The target is a DUF5666 domain-containing protein from Burkholderiales. Its binding site is a patch of β-strands with an adjoining loop.

Target sequence: MMKLNSLMQTTVLAMGMAVMGSALAHGPAKAEHGGIVQVANDVGFELVAEADGATIYLTDHGLPMSSTGISGKITVLQGTQKAEAAIKAAGDNKLRADGVKIASGAKIVAVLDNVEEKTATVRFAVK

Starting minibinder, 63 residues: SNESFSLSGNDELAKKLISSFLDRVWESENPSEKEFEEFIEFLKSKGFKGLESLRDLWEVIVQ

Co-folded model of the target and the binder:
Amino acid sequence: MMKLNSLMQTTVLAMGMAVMGSALAHGPAKAEHGGIVQVANDVGFELVAEADGATIYLTDHGLPMSSTGISGKITVLQGTQKAEAAIKAAGDNKLRADGVKIASGAKIVAVLDNVEEKTATVRFAVK
Amino acid sequence: SNESFSLSGNDELAKKLISSFLDRVWESENPSEKEFEEFIEFLKSKGFKGLESLRDLWEVIVQ
């Protein structure tokens, strides 16, 4: 077993890729858009709260995943208040929900249909 | 329904009790419907009204 030379060559390539790629391959999915990241059914979901809605970015094994054909519902619990909105495909790897307000302390449940032909339920806690 | 929870003269206490309970359910790996029903009965014993909306919130969290 090549302990030192193999490790150093692998470490250099992995660290070179780790500057750009290993953090995506080995750790939890990184927030690329300043949102909250959760994983369900081996798909990464990054929720970004916006002034009048939310955008959800999809990744599969660290790479953007097409949102085509995906739809669902977002439910936002803000304290004791509930709001719901439809989730629709928004091009590229994006889903969009409009007409909900999301503030600190919200509990969010997104139920998504047709994520790789399955239903995905994803939960976000907004700090 | 979108009704506010209330106890005569203290909506803020009701909101705090309910929010704390929902936070605990949110963090639970296996939420207990029995505990939820006991919480509902506790709130009724304290005079809270409009508790049907709480079941809607429970169902969202445990789905």

Helix 1 of the binder laid Lys15 and Ile18 against the target's loop residue Thr80, and Asp23 formed a salt bridge with target Lys107. Trp26 rested on target Lys107, Val109, Arg123 and Phe124, with a backbone hydrogen bond to Arg123. From helix 3, Leu57 met target Thr80 and Lys82, Val60 met Thr75, Leu77 and Val109, and Ile61 met Leu77. The terminal Gln63 touched target Val109.

Every structure and outcome here was computed, and none was measured in a laboratory.

## Design 1

Lys15→Thr + Trp26→Gln: a far worse binder, by prediction. No reliable pose remained. Thr shortened the side chain that had reached target Thr80, while Gln replaced the broad ring lying across the target's strands with a small amide. Losing that ring was plausibly costly, although the two effects could not be separated.

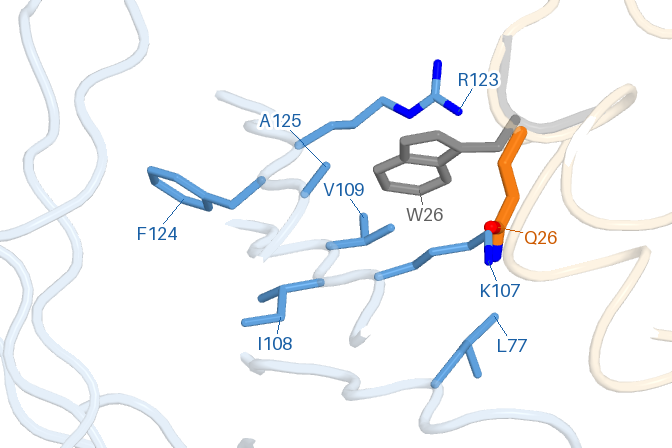
Trp26→Gln overlaid on the earlier pose, with the old side chain gray, the new one orange, and target residues including Lys107, Val109 and Arg123 blue. The close-ups each come from a single predicted structure, whose polar contacts are dashed; the discussion ignores those that don't recur across predictions.

## Design 2

For Lys15→Ser + Gln63→Tyr, the predicted outcome was a loss of affinity. Ser15 only grazed target Thr80, probably for lack of reach, and Tyr63 did not keep Gln's contact with target Val109. The binder shifted, and Trp26 lost its backbone hydrogen bond to target Arg123.

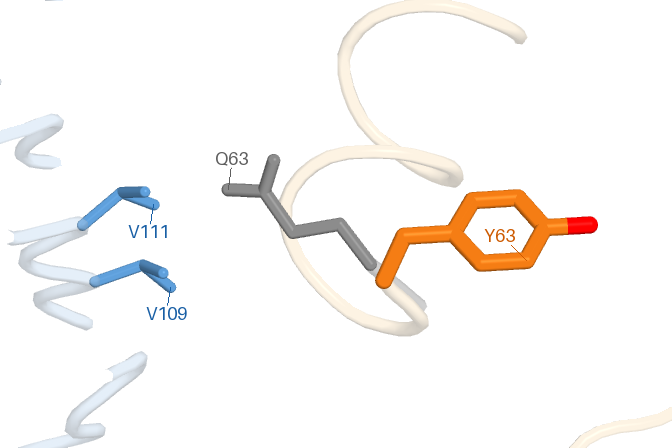
Gln63→Tyr beside target Val109 and Val111.

## Design 3

Computed affinity following Asp23→Tyr + Trp26→Asp turned out far lower. The binder could not be placed with confidence. Neutral Tyr could not form the salt bridge to target Lys107, and Asp offered a small, charged group where Trp had covered target Val109. Either loss could have unseated helix 1.

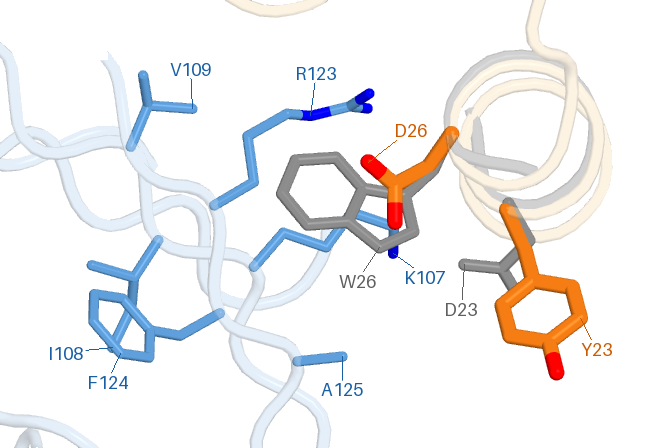
Asp23→Tyr + Trp26→Asp overlaid on the earlier pose, near target Lys107, Val109 and Arg123.

## Design 4

The Asn2→Leu + Trp26→Ile mutant was expected to bind far less avidly than the best design so far. It found no dependable pose. The binder's loop residue Asn2 had made no lasting contact, so suspicion fell on position 26, where a smaller hydrophobic side chain apparently could not replace the flat indole.

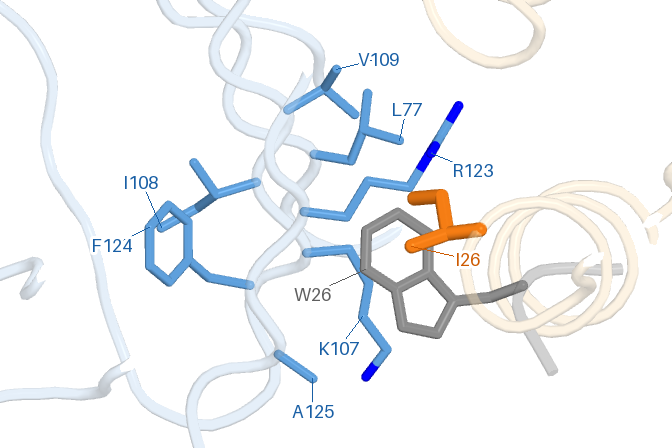
Trp26→Ile among target Lys107, Val109, Arg123 and Phe124.

## Design 5

Adding Phe5→Thr + Val60→Ser was predicted to weaken binding. Position 5 had no stable contact before or after. Ser60 traded Val's packing on target Thr75, Leu77 and Val109 for a hydrogen bond to Lys82. That seemed a poor exchange on a largely nonpolar patch, even though binder Leu57 gained contact with target Leu77.

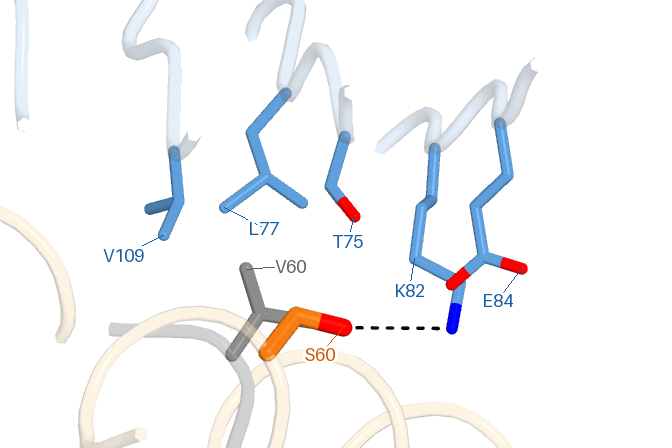
Val60→Ser with target Thr75, Leu77, Lys82 and Val109.

## Design 6

Lys15→Arg + Ile61→Trp: a much poorer predicted binder. The old residues had touched target Thr80 and Leu77, respectively, but the variant had no trustworthy pose. Arg preserved the positive charge, making the bulky Trp on helix 3 the likelier, though unproven, cause.

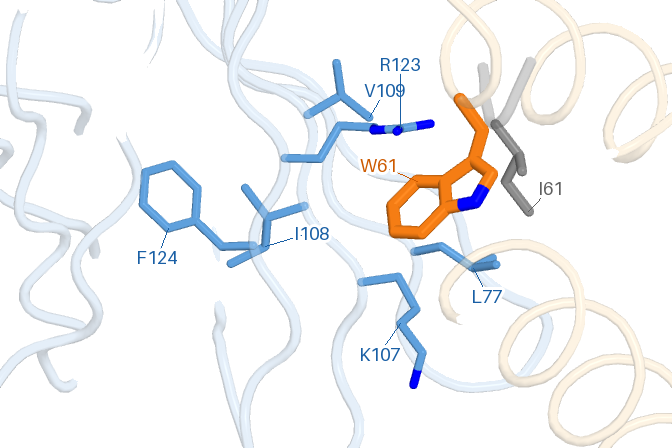
Ile61→Trp near target Leu77, Lys107 and Arg123.

## Design 7

For Leu57→Gly + Ile61→Leu, the prediction was a large loss of affinity. Gly57 gave up target Thr80 and Lys82 and merely brushed Leu77, while Leu61 kept target Leu77 and added Lys107. The binder moved, bringing its Ser4 onto target Gln81 and its Trp26 off target Val109. Glycine may have both removed packing and loosened helix 3.

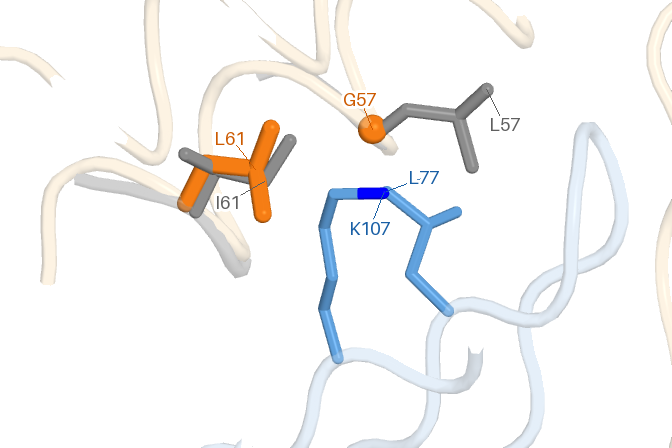
Leu57→Gly + Ile61→Leu near target Leu77 and Lys107, with the old binder overlaid on the new pose.

## Design 8

Modelled affinity after Phe5→Leu + Gln63→Ala came out lower. Leu5 gained a contact with target Thr80, but Ala63 lost the one with target Val109, and the pose changed. A lone methyl group was perhaps too short to hold the binder's end against the strand.

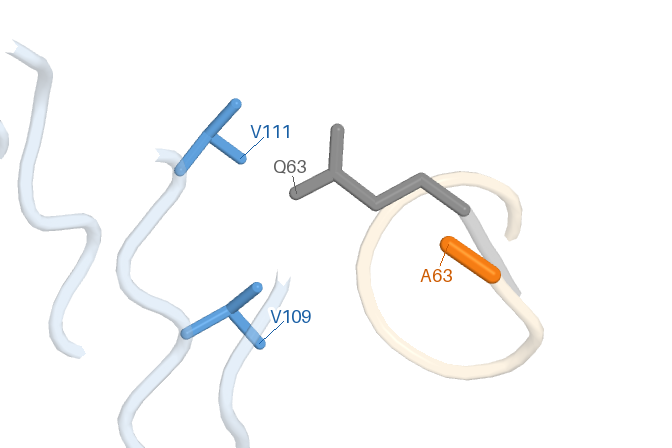
Gln63→Ala beside target Val109 and Val111.

## Design 9

The Ile18→Leu + Asp23→Leu mutant was predicted to hold the target far less tightly than the best design so far. No convincing pose emerged. Leu18 altered the branching of a side chain that had rested on target Thr80, and Leu23 removed the charge paired with target Lys107. The second change was chemically more drastic, but either could have contributed.

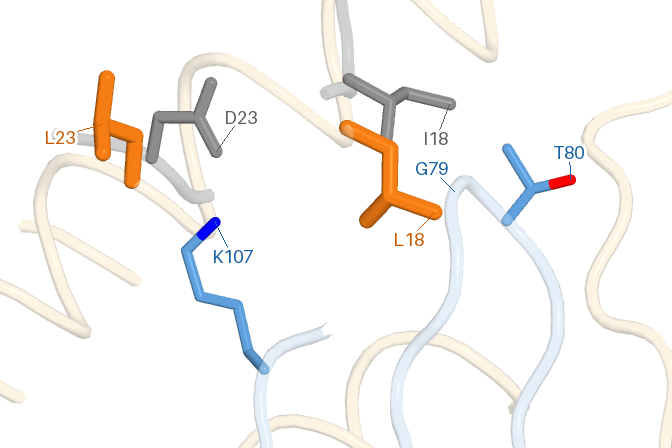
Ile18→Leu + Asp23→Leu with target Gly79, Thr80 and Lys107.

## Design 10

Adding Asn2→Glu + Phe5→Leu left predicted binding about the same, and the edits were not kept. Position 2 still made no lasting contact, while Leu5 again reached target Thr80 without evident benefit. This pointed to Gln63→Ala as the likelier source of the loss in design 8.

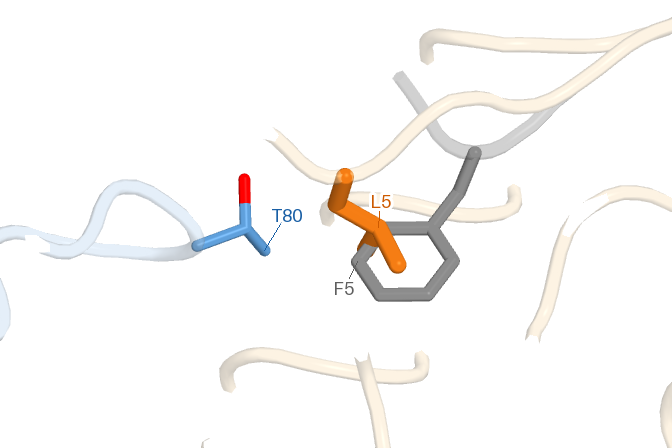
Phe5→Leu beside target Thr80, with the old binder overlaid on the new pose.

## Design 11

Leu22→Phe + Ile61→Val: a worse binder, as modelled. On helix 1, Leu22 had skimmed target Gly79 and Lys107, whereas Phe skimmed only Lys107. Val61 left target Leu77 and made a backbone hydrogen bond to Arg123, and binder Leu57 lost target Lys82. Phe may have added bulk without useful packing, but the contacts did not settle the cause.

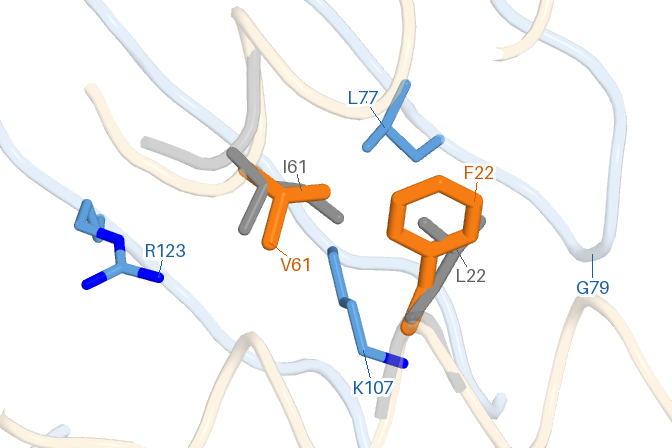
Leu22→Phe + Ile61→Val with target Leu77, Gly79, Lys107 and Arg123.

## Design 12

For Ser19→Val + Ser32→Thr, the predicted outcome was a gain of affinity, and both edits were carried forward. Ser19 on helix 1 had only grazed target Gly79 and Thr80, whereas Val settled against Gly79. Glycine leaves its backbone exposed, which plausibly suited a compact nonpolar neighbour. Loop position 32 made no stable contact either way, so Val19 was the likelier contributor. Binder Ile61 also gained target Lys107, while Leu57 lost target Lys82.

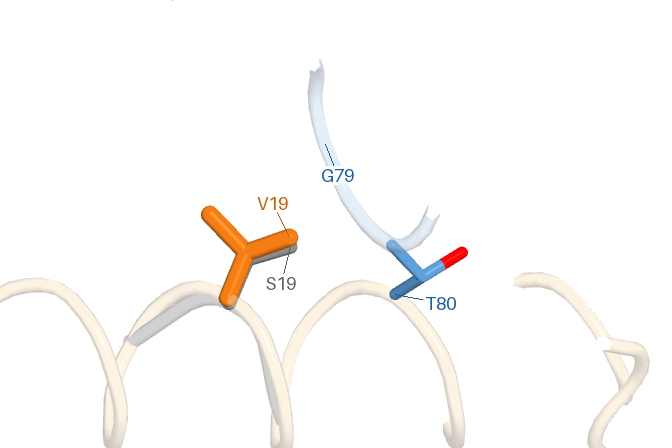
Ser19→Val beside target Gly79 and Thr80, with the old binder overlaid on the new pose.

## Design 13

Computed affinity following Trp26→His + Glu27→Trp fell far below that of design 12. No reliable pose was found. Trp26 had spanned target Lys107, Val109, Arg123, Phe124 and Ala125, a surface probably too broad for His. A new Trp next door, where Glu27 had made no lasting contact, did not compensate.

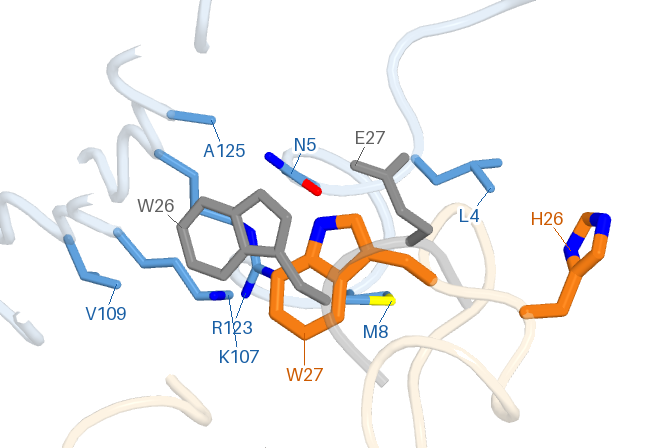
Trp26→His + Glu27→Trp overlaid on the earlier pose, with target residues including Lys107, Val109, Arg123 and Ala125.

## Design 14

The Ile18→Asn + Val19→Ala mutant was expected to bind much less avidly than the best design so far. Its placement became uncertain. Ile18 and Val19 had covered target Thr80 and Gly79, so making one polar and the other smaller likely loosened helix 1's hold on that loop.

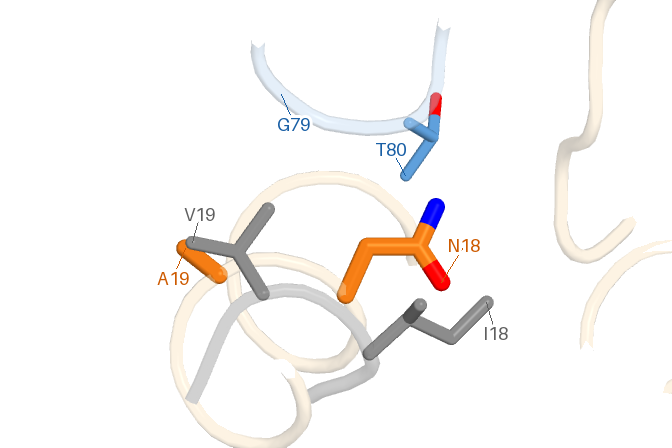
Ile18→Asn + Val19→Ala overlaid on the earlier pose, beside target Gly79 and Thr80.

## Design 15

Adding Val19→Asn + Val60→Tyr was predicted to make binding far weaker. Asn19 still touched target Gly79. Tyr60 kept Val's packing partners, added target Lys82, and hydrogen-bonded to the target backbone at Thr75, Lys107 and Val109, while binder Trp26 lost target Ala125. These contacts did not explain so large a drop, though burying polar groups may have carried a cost.

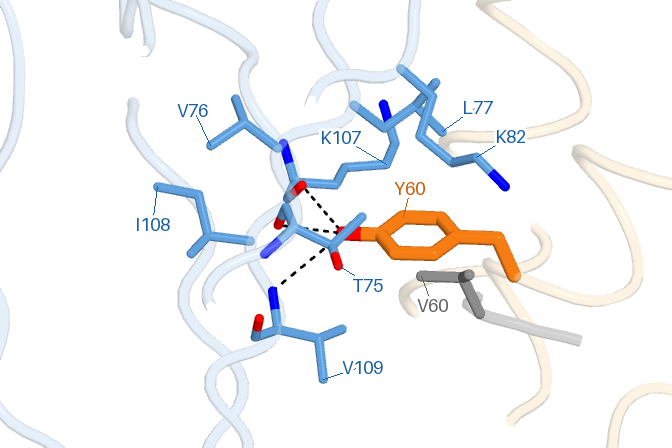
Val60→Tyr among target Thr75, Leu77, Lys82, Lys107 and Val109.

## Design 16

Glu27→Asp + Ile61→Val: a better predicted binder, and both edits were kept. Position 27 had no stable contact in either form. Val61 retained Ile's backbone hydrogen bond to target Arg123 but shed its packing on Leu77 and Lys107. Binder Trp26 and Val60 lost target Ala125 and Val109, respectively, so the contacts did not account for the gain. Val61 had also appeared in design 11, which suggested that the accompanying edits mattered.

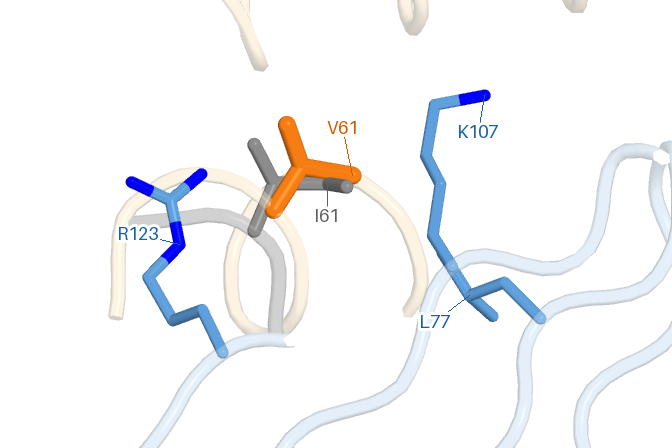
Ile61→Val near target Leu77, Lys107 and Arg123.

## What the target wants

Design 16 was the best overall and was predicted to bind far better than the start. It carried Ser19→Val + Glu27→Asp + Ser32→Thr + Ile61→Val.

Final sequence: SNESFSLSGNDELAKKLIVSFLDRVWDSENPTEKEFEEFIEFLKSKGFKGLESLRDLWEVVVQ

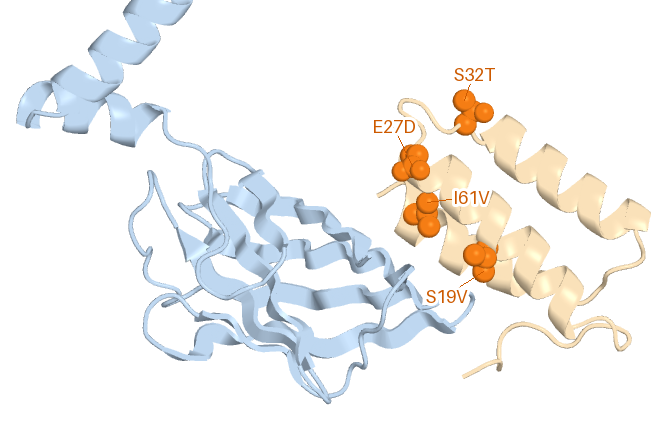
The final complex, with the target pale blue, the binder pale orange, and side chains that differ from the start as orange spheres.

Because edits came in pairs, the preferences at single positions remained inferences. On helix 1, the predictions favored the broad ring of Trp26 over target Lys107, Val109 and Arg123, and acidic Asp23 opposite target Lys107. Against the target's Gly79–Thr80 loop, they favored the long Lys15 and the branched, nonpolar Ile18 and Val19.

On helix 3, they favored aliphatic Leu57 on target Thr80, compact Val60 on target Thr75 and Leu77, and Val or Ile at 61 with a backbone hydrogen bond to target Arg123. Beyond the helix, they favored keeping Gln63 on target Val109.

They disfavored designs that replaced Trp26, removed the charge at 23, put glycine at 57, made 18, 19 or 60 polar, or placed large aromatics at 22, 60 or 61. Extra contacts alone did not ensure tighter predicted binding.